Researcher: How does a nanobody grip a largely helical surface where glutamates and arginines surround a few small residues and an exposed phenylalanine? That is the problem posed by this site on the cellobiose-specific IIB component of a Bacillaceae PTS system.

The target sequence is: MKRILLACSAGMSTSMVVSKMKKAAETLGEEYYIYAIPEGAIEEELQAHHDEVVVIMLGPQVRFARRATEKRAAPYGIPVDVMDVRLYGTADGEKLLQKALQLAKQRQ

The starting nanobody is: EVQLQESGGGLVQAGGSLRLSCAASGSISSALSMGWYRQAPGKQREVVAVIYRDGSTAYVDSVKGRFTISRDNAKNTVYLQMNSLKPEDTAVYYCNVLSAGRGAKFEWGKGTLVTVSS

The predicted pose of the binder on its target:
């Protein structure tokens, strides 16, 4: 199953964004595992699941980690982007999913 | 399980320097990350700097080139060297550890106050 990996800051929850993105994916009829982890856990997650992860979406509060995340994802060809602060703040799962899938498609 | 205690805060003039220390009660060598965060009055806690298990670092843009995070695993201590301080850096500074294992969990220190006067 393809994985859409979201990363969040310490003490922040992205559960509403995950829920809305899951609902948008159901409408498309495609199966994705959409989930969030703390940003500091990304390297361990990639060691375990890099062959399934198709895109990494950083929350706006963890924008500082973009370059480090890109370096960790580069050996696997996994694209990285920062979620738009307005889409994140309104939990616009449909547009966030569209951006995630657009990036995942570009690696092909 | 790991307890964290920050030290090194205080009052400093703009342009000055401080070095913060964060002592851990146990080993930090296996931590996924250690970091410094800060909270100004009336604001949310925000990231300042993170050091990862592999030794790489990341900084918020407002502190790049002025602040340096480092750690000494033998002393179970993480540091924040703060140079060219600005009044906007005034906050309570907290360190944290992201532990590996079930559910990847943050442990937080109690904080140390940094006041930068203009």
């Amino acid at each position: 199953m393809k994985r859409i990996l979201l990363a969040c800051s310490a003490g922040m929850s992205t559960s509403m964004v995950v829920s809305k993105m899951k609902k948008a994916a159901e409408t498309l009829g495609e199966e994705y595992y959409i989930y969030a982890i703390p940003e500091g856990a990304i390297e361990e997650e990639l060691q375990a699941h890099h062959d399934e992860v198709v895109v990494i979406m950083l929350g706006p509060q963890v924008r500082f980690a973009r370059r480090a995340t890109e370096k960790r994802a580069a050996p696997y060809g996994i694209p990285v982007d920062v979620m738009d602060v307005r889409l994140y703040g309104t939990a616009d799962g449909e547009k966030l999913l569209q951006k995630a899938l657009q990036l995942a498609k570009q690696r092909q | 399980e790991v307890q964290l205690q920050e030290s090194g805060g205080g009052l400093v003039q703009a342009g000055g320097s401080l070095r913060l220390s964060c002592a851990a009660s146990g080993s930090i060598s296996s931590a996924l990350s250690m970091g410094w965060y800060r909270q100004a009055p009336g604001k949310q806690r925000e990231v300042v700097a993170v050091i990862y298990r592999d030794g790489s670092t990341a900084y918020v843009d407002s502190v790049k080139g002025r602040f340096t995070i480092s750690r000494d695993n033998a002393k179970n201590t993480v540091y924040l060297q703060m140079n060219s301080l600005k009044p906007e850096d005034t906050a309570v500074y907290y360190c944290n550890v992201l532990s590996a294992g079930r559910g990847a969990k943050f442990e937080w220190g109690k904080g140390t106050l940094v006041t930068v006067s203009s």

Modeller: Every structure and binding effect here is a computed prediction, with nothing measured. Numbering runs sequentially along each chain, without an antibody scheme. Each mutant is compared with the template, the best design so far.

Researcher: The binder's Ala58, in CDR2, rests on the target's Phe64. What's the verdict on alanine 58 to glutamine?

Modeller: Unfavorable: weaker predicted binding. No reliable bound arrangement emerges, so new contacts can't be read. The longer side chain may be hard to fit against the ring.

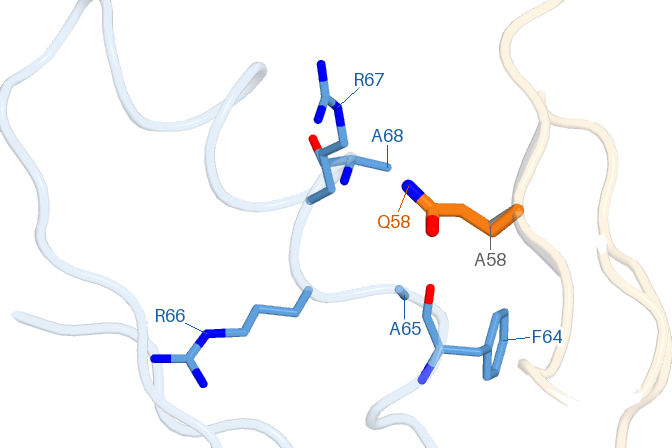
Alanine 58 to glutamine, overlaid on the template's pose near target Phe64 to Ala68, with the old side chain gray, the new one orange and target residues blue. These views use one predicted model apiece and draw its polar contacts as dashes; a bond that most other predictions lack is treated as absent in the text.

Researcher: The binder's neighboring Tyr59 only grazes target Phe64. Does tyrosine 59 to tryptophan reduce affinity?

Modeller: No, predicted affinity increases, and this becomes the template. Tryptophan also just brushes Phe64, so the contacts don't explain the gain.

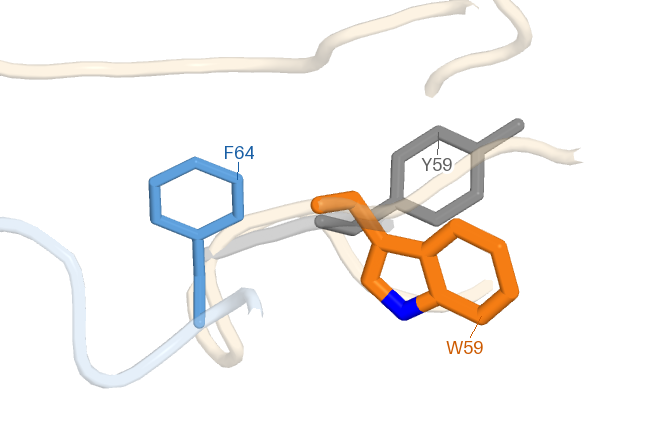
Tyrosine 59 to tryptophan, beside target Phe64.

Researcher: Besides Ala58 on target Phe64, the binder has CDR3's Leu98 lying over target Pro38, Gly40 and Ala41. How would you characterise alanine 58 to isoleucine with leucine 98 to phenylalanine?

Modeller: Greatly impaired binding is predicted, with no dependable pose. Both add bulk and either could crowd the interface, but their effects can't be separated.

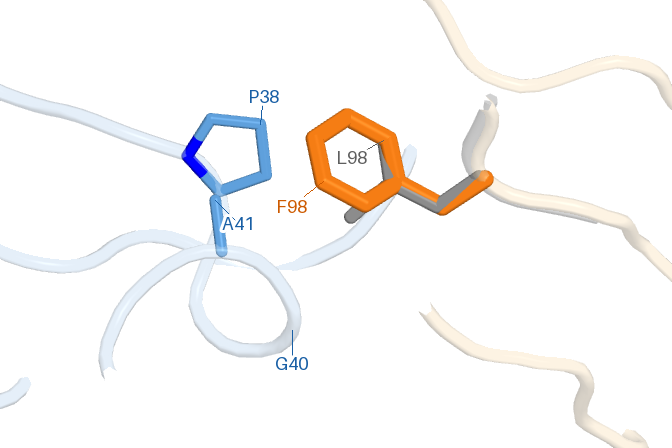
Leucine 98 to phenylalanine, overlaid on the template's pose near target Pro38, Gly40 and Ala41.

Researcher: In CDR2, Tyr52 hydrogen-bonds to target Glu39 and sits against Glu39, Gly40 and Arg72. What does tyrosine 52 to phenylalanine do to affinity?

Modeller: It lowers predicted affinity sharply, and the docking becomes uncertain. Only the hydroxyl is removed, which suggests that its bond to Glu39 matters a great deal.

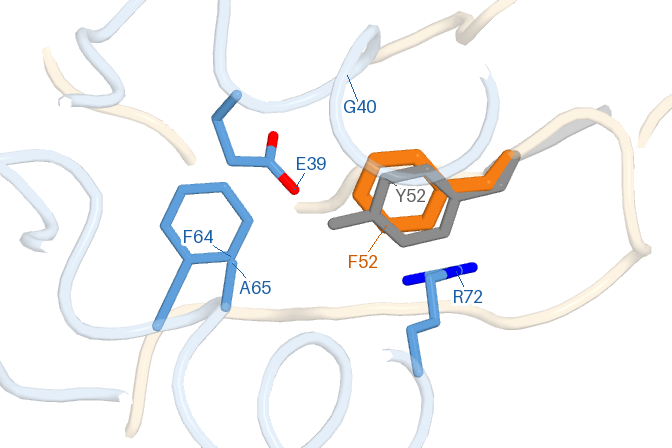
Tyrosine 52 to phenylalanine, overlaid on the template's pose near target Glu39, Gly40 and Arg72.

Researcher: Briefly, at that same contact with target Glu39: tyrosine 52 to glutamate and binding?

Modeller: The prediction is a severe impairment, without a settled pose. Glutamate gives up the ring and would put a negative charge beside Glu39, where tyrosine offers a hydrogen-bond donor.

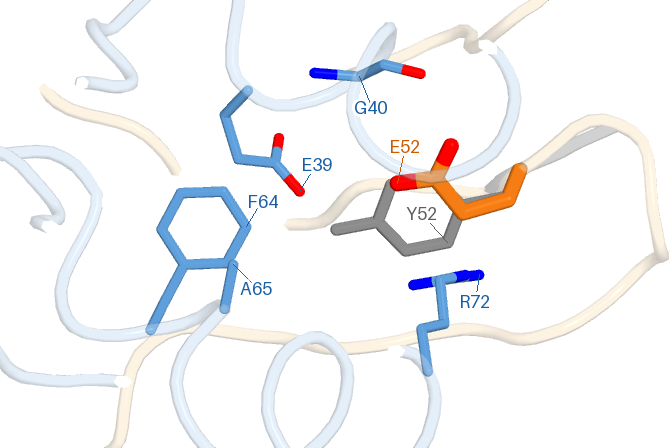
Tyrosine 52 to glutamate, overlaid on the template's pose near target Glu39, Gly40 and Arg72.

Researcher: The binder's Ala58 meets target Phe64, while CDR3's Ala104 has no lasting contact. Does alanine 58 to aspartate with alanine 104 to valine strengthen or weaken the complex?

Modeller: It is expected to weaken it greatly, and the binder has no trustworthy placement. A carboxylate is a poor partner for an aromatic face, though the valine could also contribute.

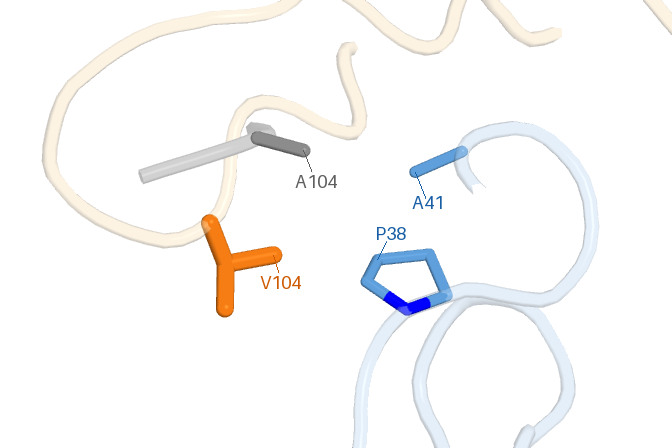
Alanine 104 to valine, overlaid on the template's pose with target Pro38 and Ala41.

Researcher: Near Tyr52 and its bond to target Glu39, the binder's Asp54 forms a salt bridge with target Arg72 but lies close to the like-charged Glu43. What's the verdict on tyrosine 52 to serine with aspartate 54 to tyrosine?

Modeller: Very unfavorable: far weaker predicted binding and no clear pose. Serine is probably too short to stand in for tyrosine, and the salt bridge loses its acid. Neither change can be singled out.

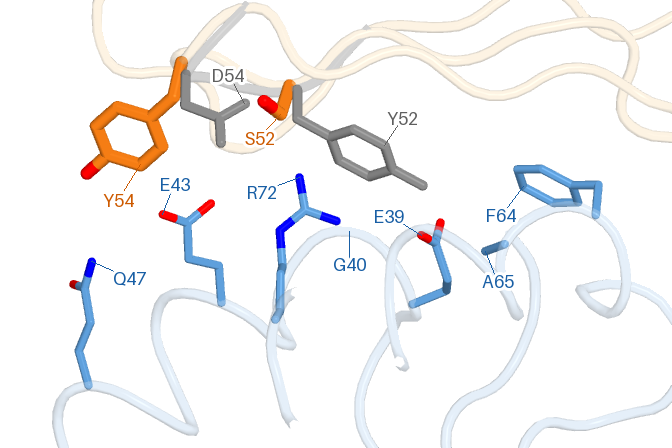
Tyrosine 52 to serine and aspartate 54 to tyrosine, overlaid on the template's pose near target Glu39, Glu43 and Arg72.

Researcher: In CDR3, Ser99 makes no steady contact and Ala100 skims target Glu44. Does serine 99 to threonine with alanine 100 to serine reduce affinity?

Modeller: No, computed affinity rises, and both mutations join the template. Ser100 hydrogen-bonds to Glu44, while Thr99 still has no regular partner. The binder's Arg53 also gains a salt bridge to target Glu43, and Asp54 no longer crowds that acid. Better matching to the glutamates is a plausible reason, but the credit belongs to the pair.

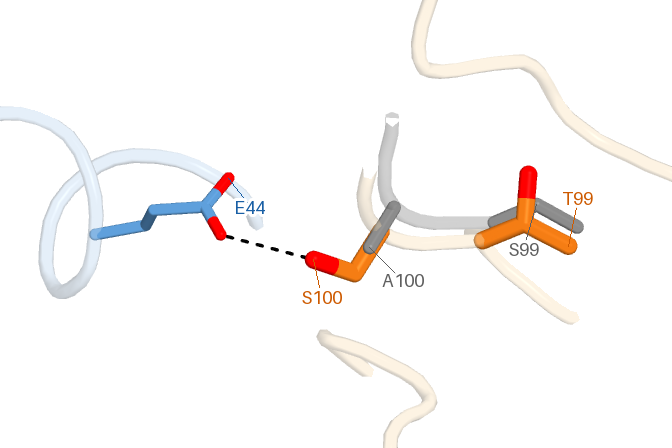
Serine 99 to threonine and alanine 100 to serine, with target Glu44.

Researcher: The binder's Leu98 still covers target Pro38, Gly40 and Ala41. How would you characterise leucine 98 to threonine alone?

Modeller: Heavily impaired in the prediction, with the pose left unresolved. A shorter, more polar side chain probably covers that small nonpolar patch poorly.

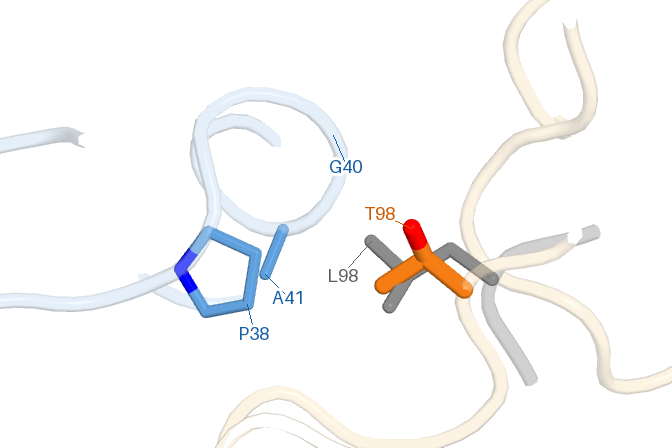
Leucine 98 to threonine, near target Pro38, Gly40 and Ala41.

Researcher: CDR2's Arg53 pairs with both Glu43 and Glu44 on the target. What does arginine 53 to serine do to affinity?

Modeller: It lowers the modelled affinity steeply. Serine hardly reaches Glu43, and both salt bridges go. The binder's Asp54 now presses against Glu43, and its Lys64 comes near target Arg67, both like-charge pairings. Arginine seems to supply the countercharge this acidic patch needs.

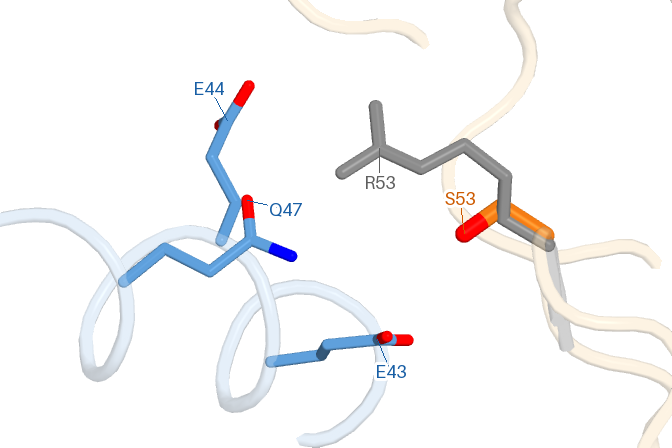
Arginine 53 to serine, near target Glu43, Glu44 and Gln47.

Researcher: Take the binder's Tyr52, bonded to target Glu39, and Ala58, on target Phe64. Briefly: tyrosine 52 to asparagine with alanine 58 to valine?

Modeller: Predicted binding is badly impaired, and no convincing complex forms. Asparagine can donate a hydrogen bond but lacks tyrosine's reach, and valine adds branching beside Phe64. Either could be responsible.

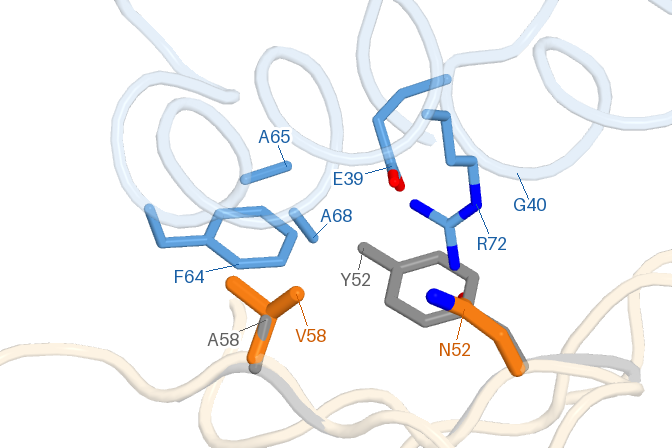
Tyrosine 52 to asparagine and alanine 58 to valine, overlaid on the template's pose near target Glu39 and Phe64.

Researcher: Back at the target's Pro38, Gly40 and Ala41, does leucine 98 to glutamine strengthen or weaken the complex?

Modeller: It weakens the predicted complex, though less than threonine does. Gln98 keeps only Gly40. The binder's framework Trp108 loses target Ala10, and Asp54 again approaches target Glu43. Glutamine's length may preserve some packing, but its amide seems ill suited to this patch.

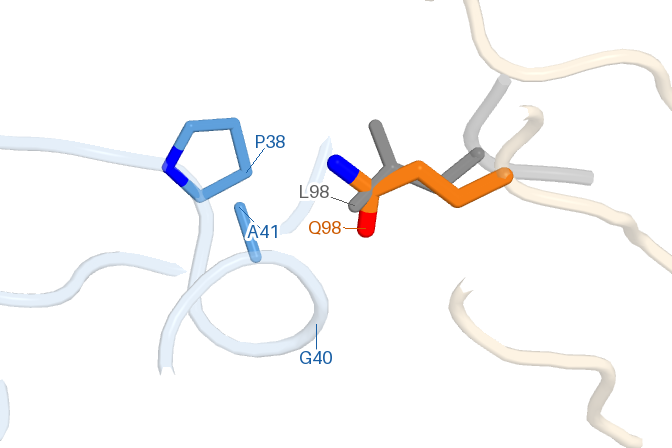
Leucine 98 to glutamine, near target Pro38, Gly40 and Ala41.

Researcher: The binder's Tyr52 lies against both Glu39 and Arg72 of the target. What's the verdict on tyrosine 52 to arginine?

Modeller: Strongly unfavorable for predicted binding, with no credible pose. Arginine could in principle pair with Glu39, but it lacks the ring and may be repelled by Arg72.

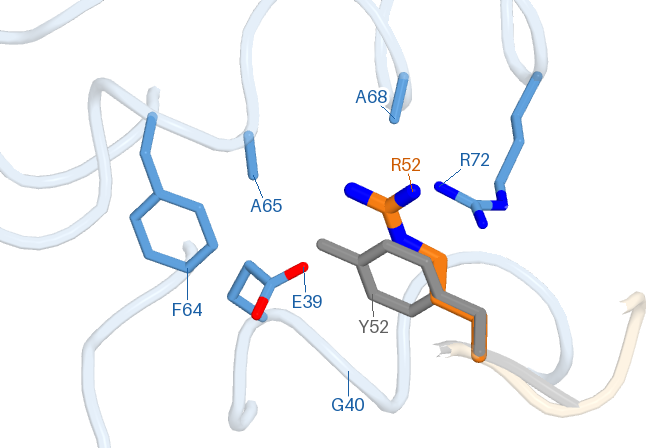
Tyrosine 52 to arginine, overlaid on the template's pose near target Glu39, Gly40 and Arg72.

Researcher: CDR2's Ser56 hydrogen-bonds to target Arg72. Does serine 56 to leucine reduce affinity?

Modeller: No, predicted affinity climbs substantially, making this the template. Leucine nestles against target Ala68, Lys71 and Arg72. The binder's Thr57 gains a backbone hydrogen bond to target Arg67, Trp59 settles against that arginine, and Asp54 touches target Glu43.

Some contacts go: binder Leu98 with target Ala41, Ser100 with Glu44, and Trp108 with Ala10. Lysine and arginine have long hydrocarbon stems, and covering these probably outweighs the losses while seating CDR2 more closely on the helix.

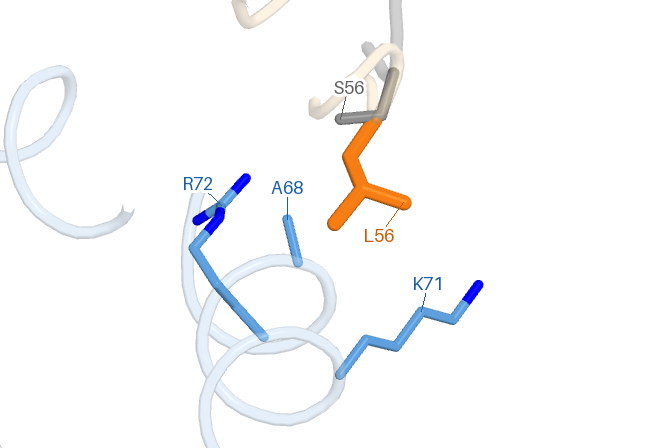
Serine 56 to leucine, with target Ala68, Lys71 and Arg72.

Researcher: The binder's Tyr52 now touches target Glu39 and Gly40 and keeps its hydrogen bond. How would you characterise tyrosine 52 to isoleucine?

Modeller: Severely impaired predicted binding, again without a firm pose. Isoleucine offers neither a flat ring nor a hydroxyl, so hydrophobic bulk alone appears insufficient.

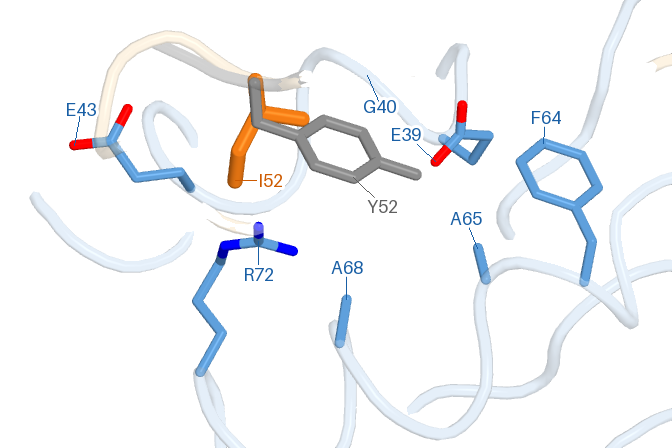
Tyrosine 52 to isoleucine, overlaid on the template's pose near target Glu39 and Gly40.

Researcher: In CDR1, Leu32 leans on target Ala41 and Glu44. What does leucine 32 to serine do to affinity?

Modeller: It lowers the computed affinity. Serine gains a hydrogen bond to Glu44 but gives up the packing. An exposed hydrogen bond competes with water, so it probably can't repay the lost nonpolar contact.

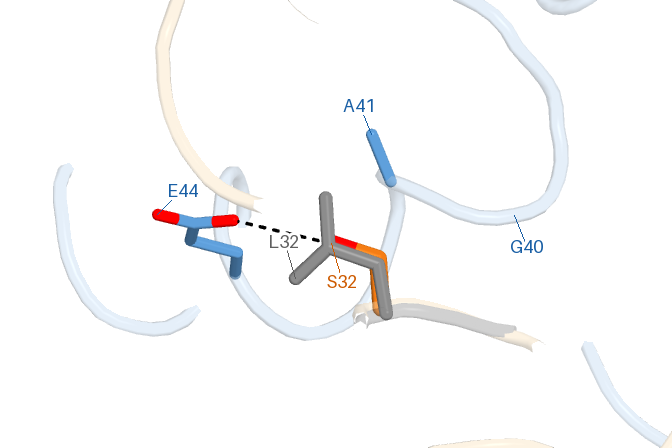
Leucine 32 to serine, near target Gly40, Ala41 and Glu44.

Researcher: The binder's Trp59 rests on target Arg67, and its Leu98 on target Gly40. Briefly: tryptophan 59 to methionine with leucine 98 to tyrosine?

Modeller: A large impairment is predicted. Tyr98 spans target Pro38, Gly40 and Ala41, and binder Ser100 regains its bond to target Glu44. However, Met59 merely brushes target Phe64, and Thr57 loses its backbone bond to Arg67. Letting go of that arginine may be the cost, although the tyrosine could share the blame.

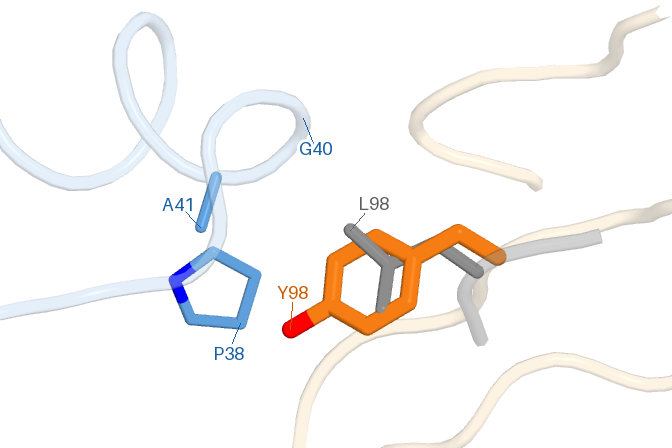
Leucine 98 to tyrosine, near target Pro38, Gly40 and Ala41.

Researcher: In this template, binder Ala58 still sits on target Phe64. Does alanine 58 to glutamine strengthen or weaken the complex here?

Modeller: It weakens it greatly in the prediction. Glutamine hydrogen-bonds to target Arg67 and the Phe64 backbone and touches Phe64, Ala65 and Ala68, while binder Tyr52 also reaches Ala68. Yet three binder contacts disappear: Asp54 with target Glu43, Leu56 with Lys71, and Trp59 with Arg67. The larger residue seems to make its own contacts by displacing its neighbors.

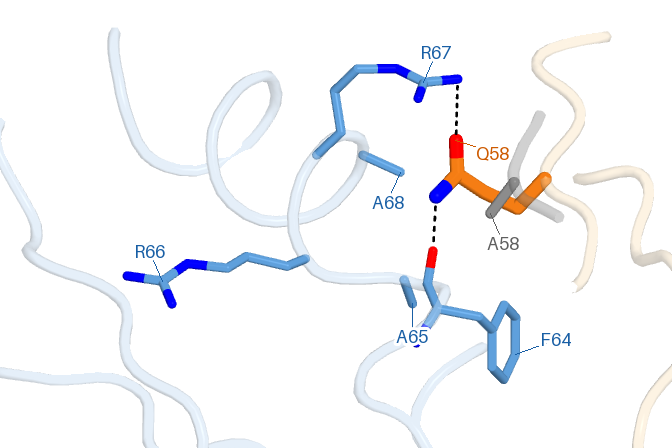
Alanine 58 to glutamine, near target Phe64 to Ala68.

Researcher: At the same contact with target Phe64, what's the verdict on alanine 58 to tyrosine?

Modeller: Very unfavorable, with much weaker predicted binding and no well-defined pose. Two aromatic rings can stack, but there is probably no room for that here.

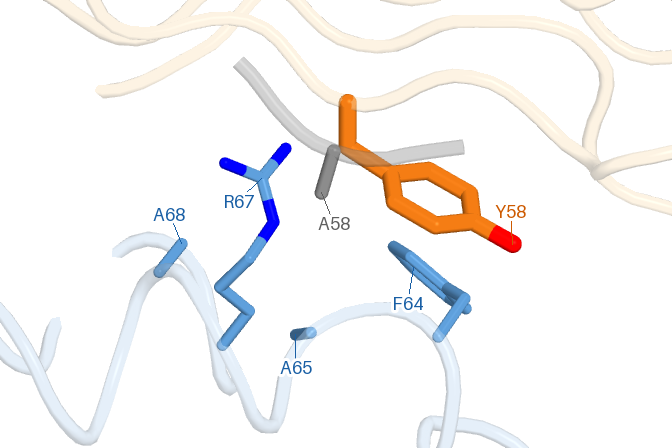
Alanine 58 to tyrosine, overlaid on the template's pose near target Phe64, Ala65, Arg67 and Ala68.

Researcher: Which design comes out best overall?

Modeller: The one carrying serine 56 to leucine, tyrosine 59 to tryptophan, serine 99 to threonine and alanine 100 to serine. It is predicted to bind far better than the start, with a confidently modelled interface.

Its sequence is: EVQLQESGGGLVQAGGSLRLSCAASGSISSALSMGWYRQAPGKQREVVAVIYRDGLTAWVDSVKGRFTISRDNAKNTVYLQMNSLKPEDTAVYYCNVLTSGRGAKFEWGKGTLVTVSS

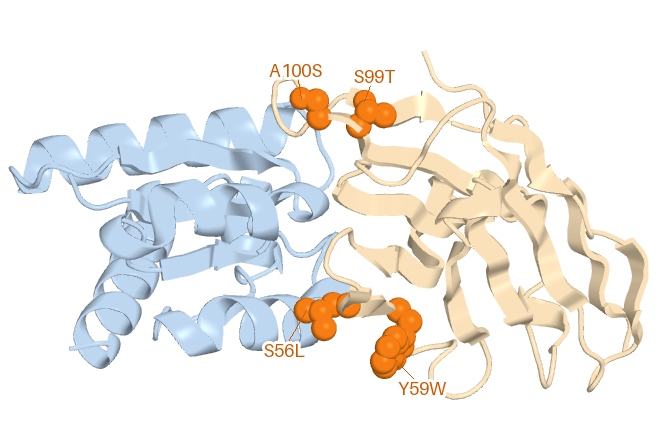
The whole final complex, with the target pale blue, the binder pale orange and side chains that differ from the start as orange spheres.

Researcher: What does this target want from a binder?

Modeller: The predictions favor an interface carried mainly by CDR2. Binder position 52 needs tyrosine, whose ring and hydroxyl meet target Glu39 and Gly40. Position 53 favors arginine against target Glu43. Leucine at 56 covers target Ala68 and the stems of Lys71 and Arg72, while tryptophan at 59 and the backbone of 57 hold target Arg67. Position 58 does best as a small alanine, sharing target Phe64 with the binder's Val47 and Val50. Outside CDR2, leucines at 32 and 98 suit the surface around target Gly40 and Ala41.

The evidence is thinner for the binder's Asp54, which bridges to target Arg72 but is never changed alone, and for Thr99 and Ser100, which help as a pair yet end without steady contacts.

The predictions argue against replacing the binder's Tyr52, enlarging Ala58, removing the charge at 53, or swapping the leucines at 32 and 98 for polar residues, even when a swap brings a new hydrogen bond.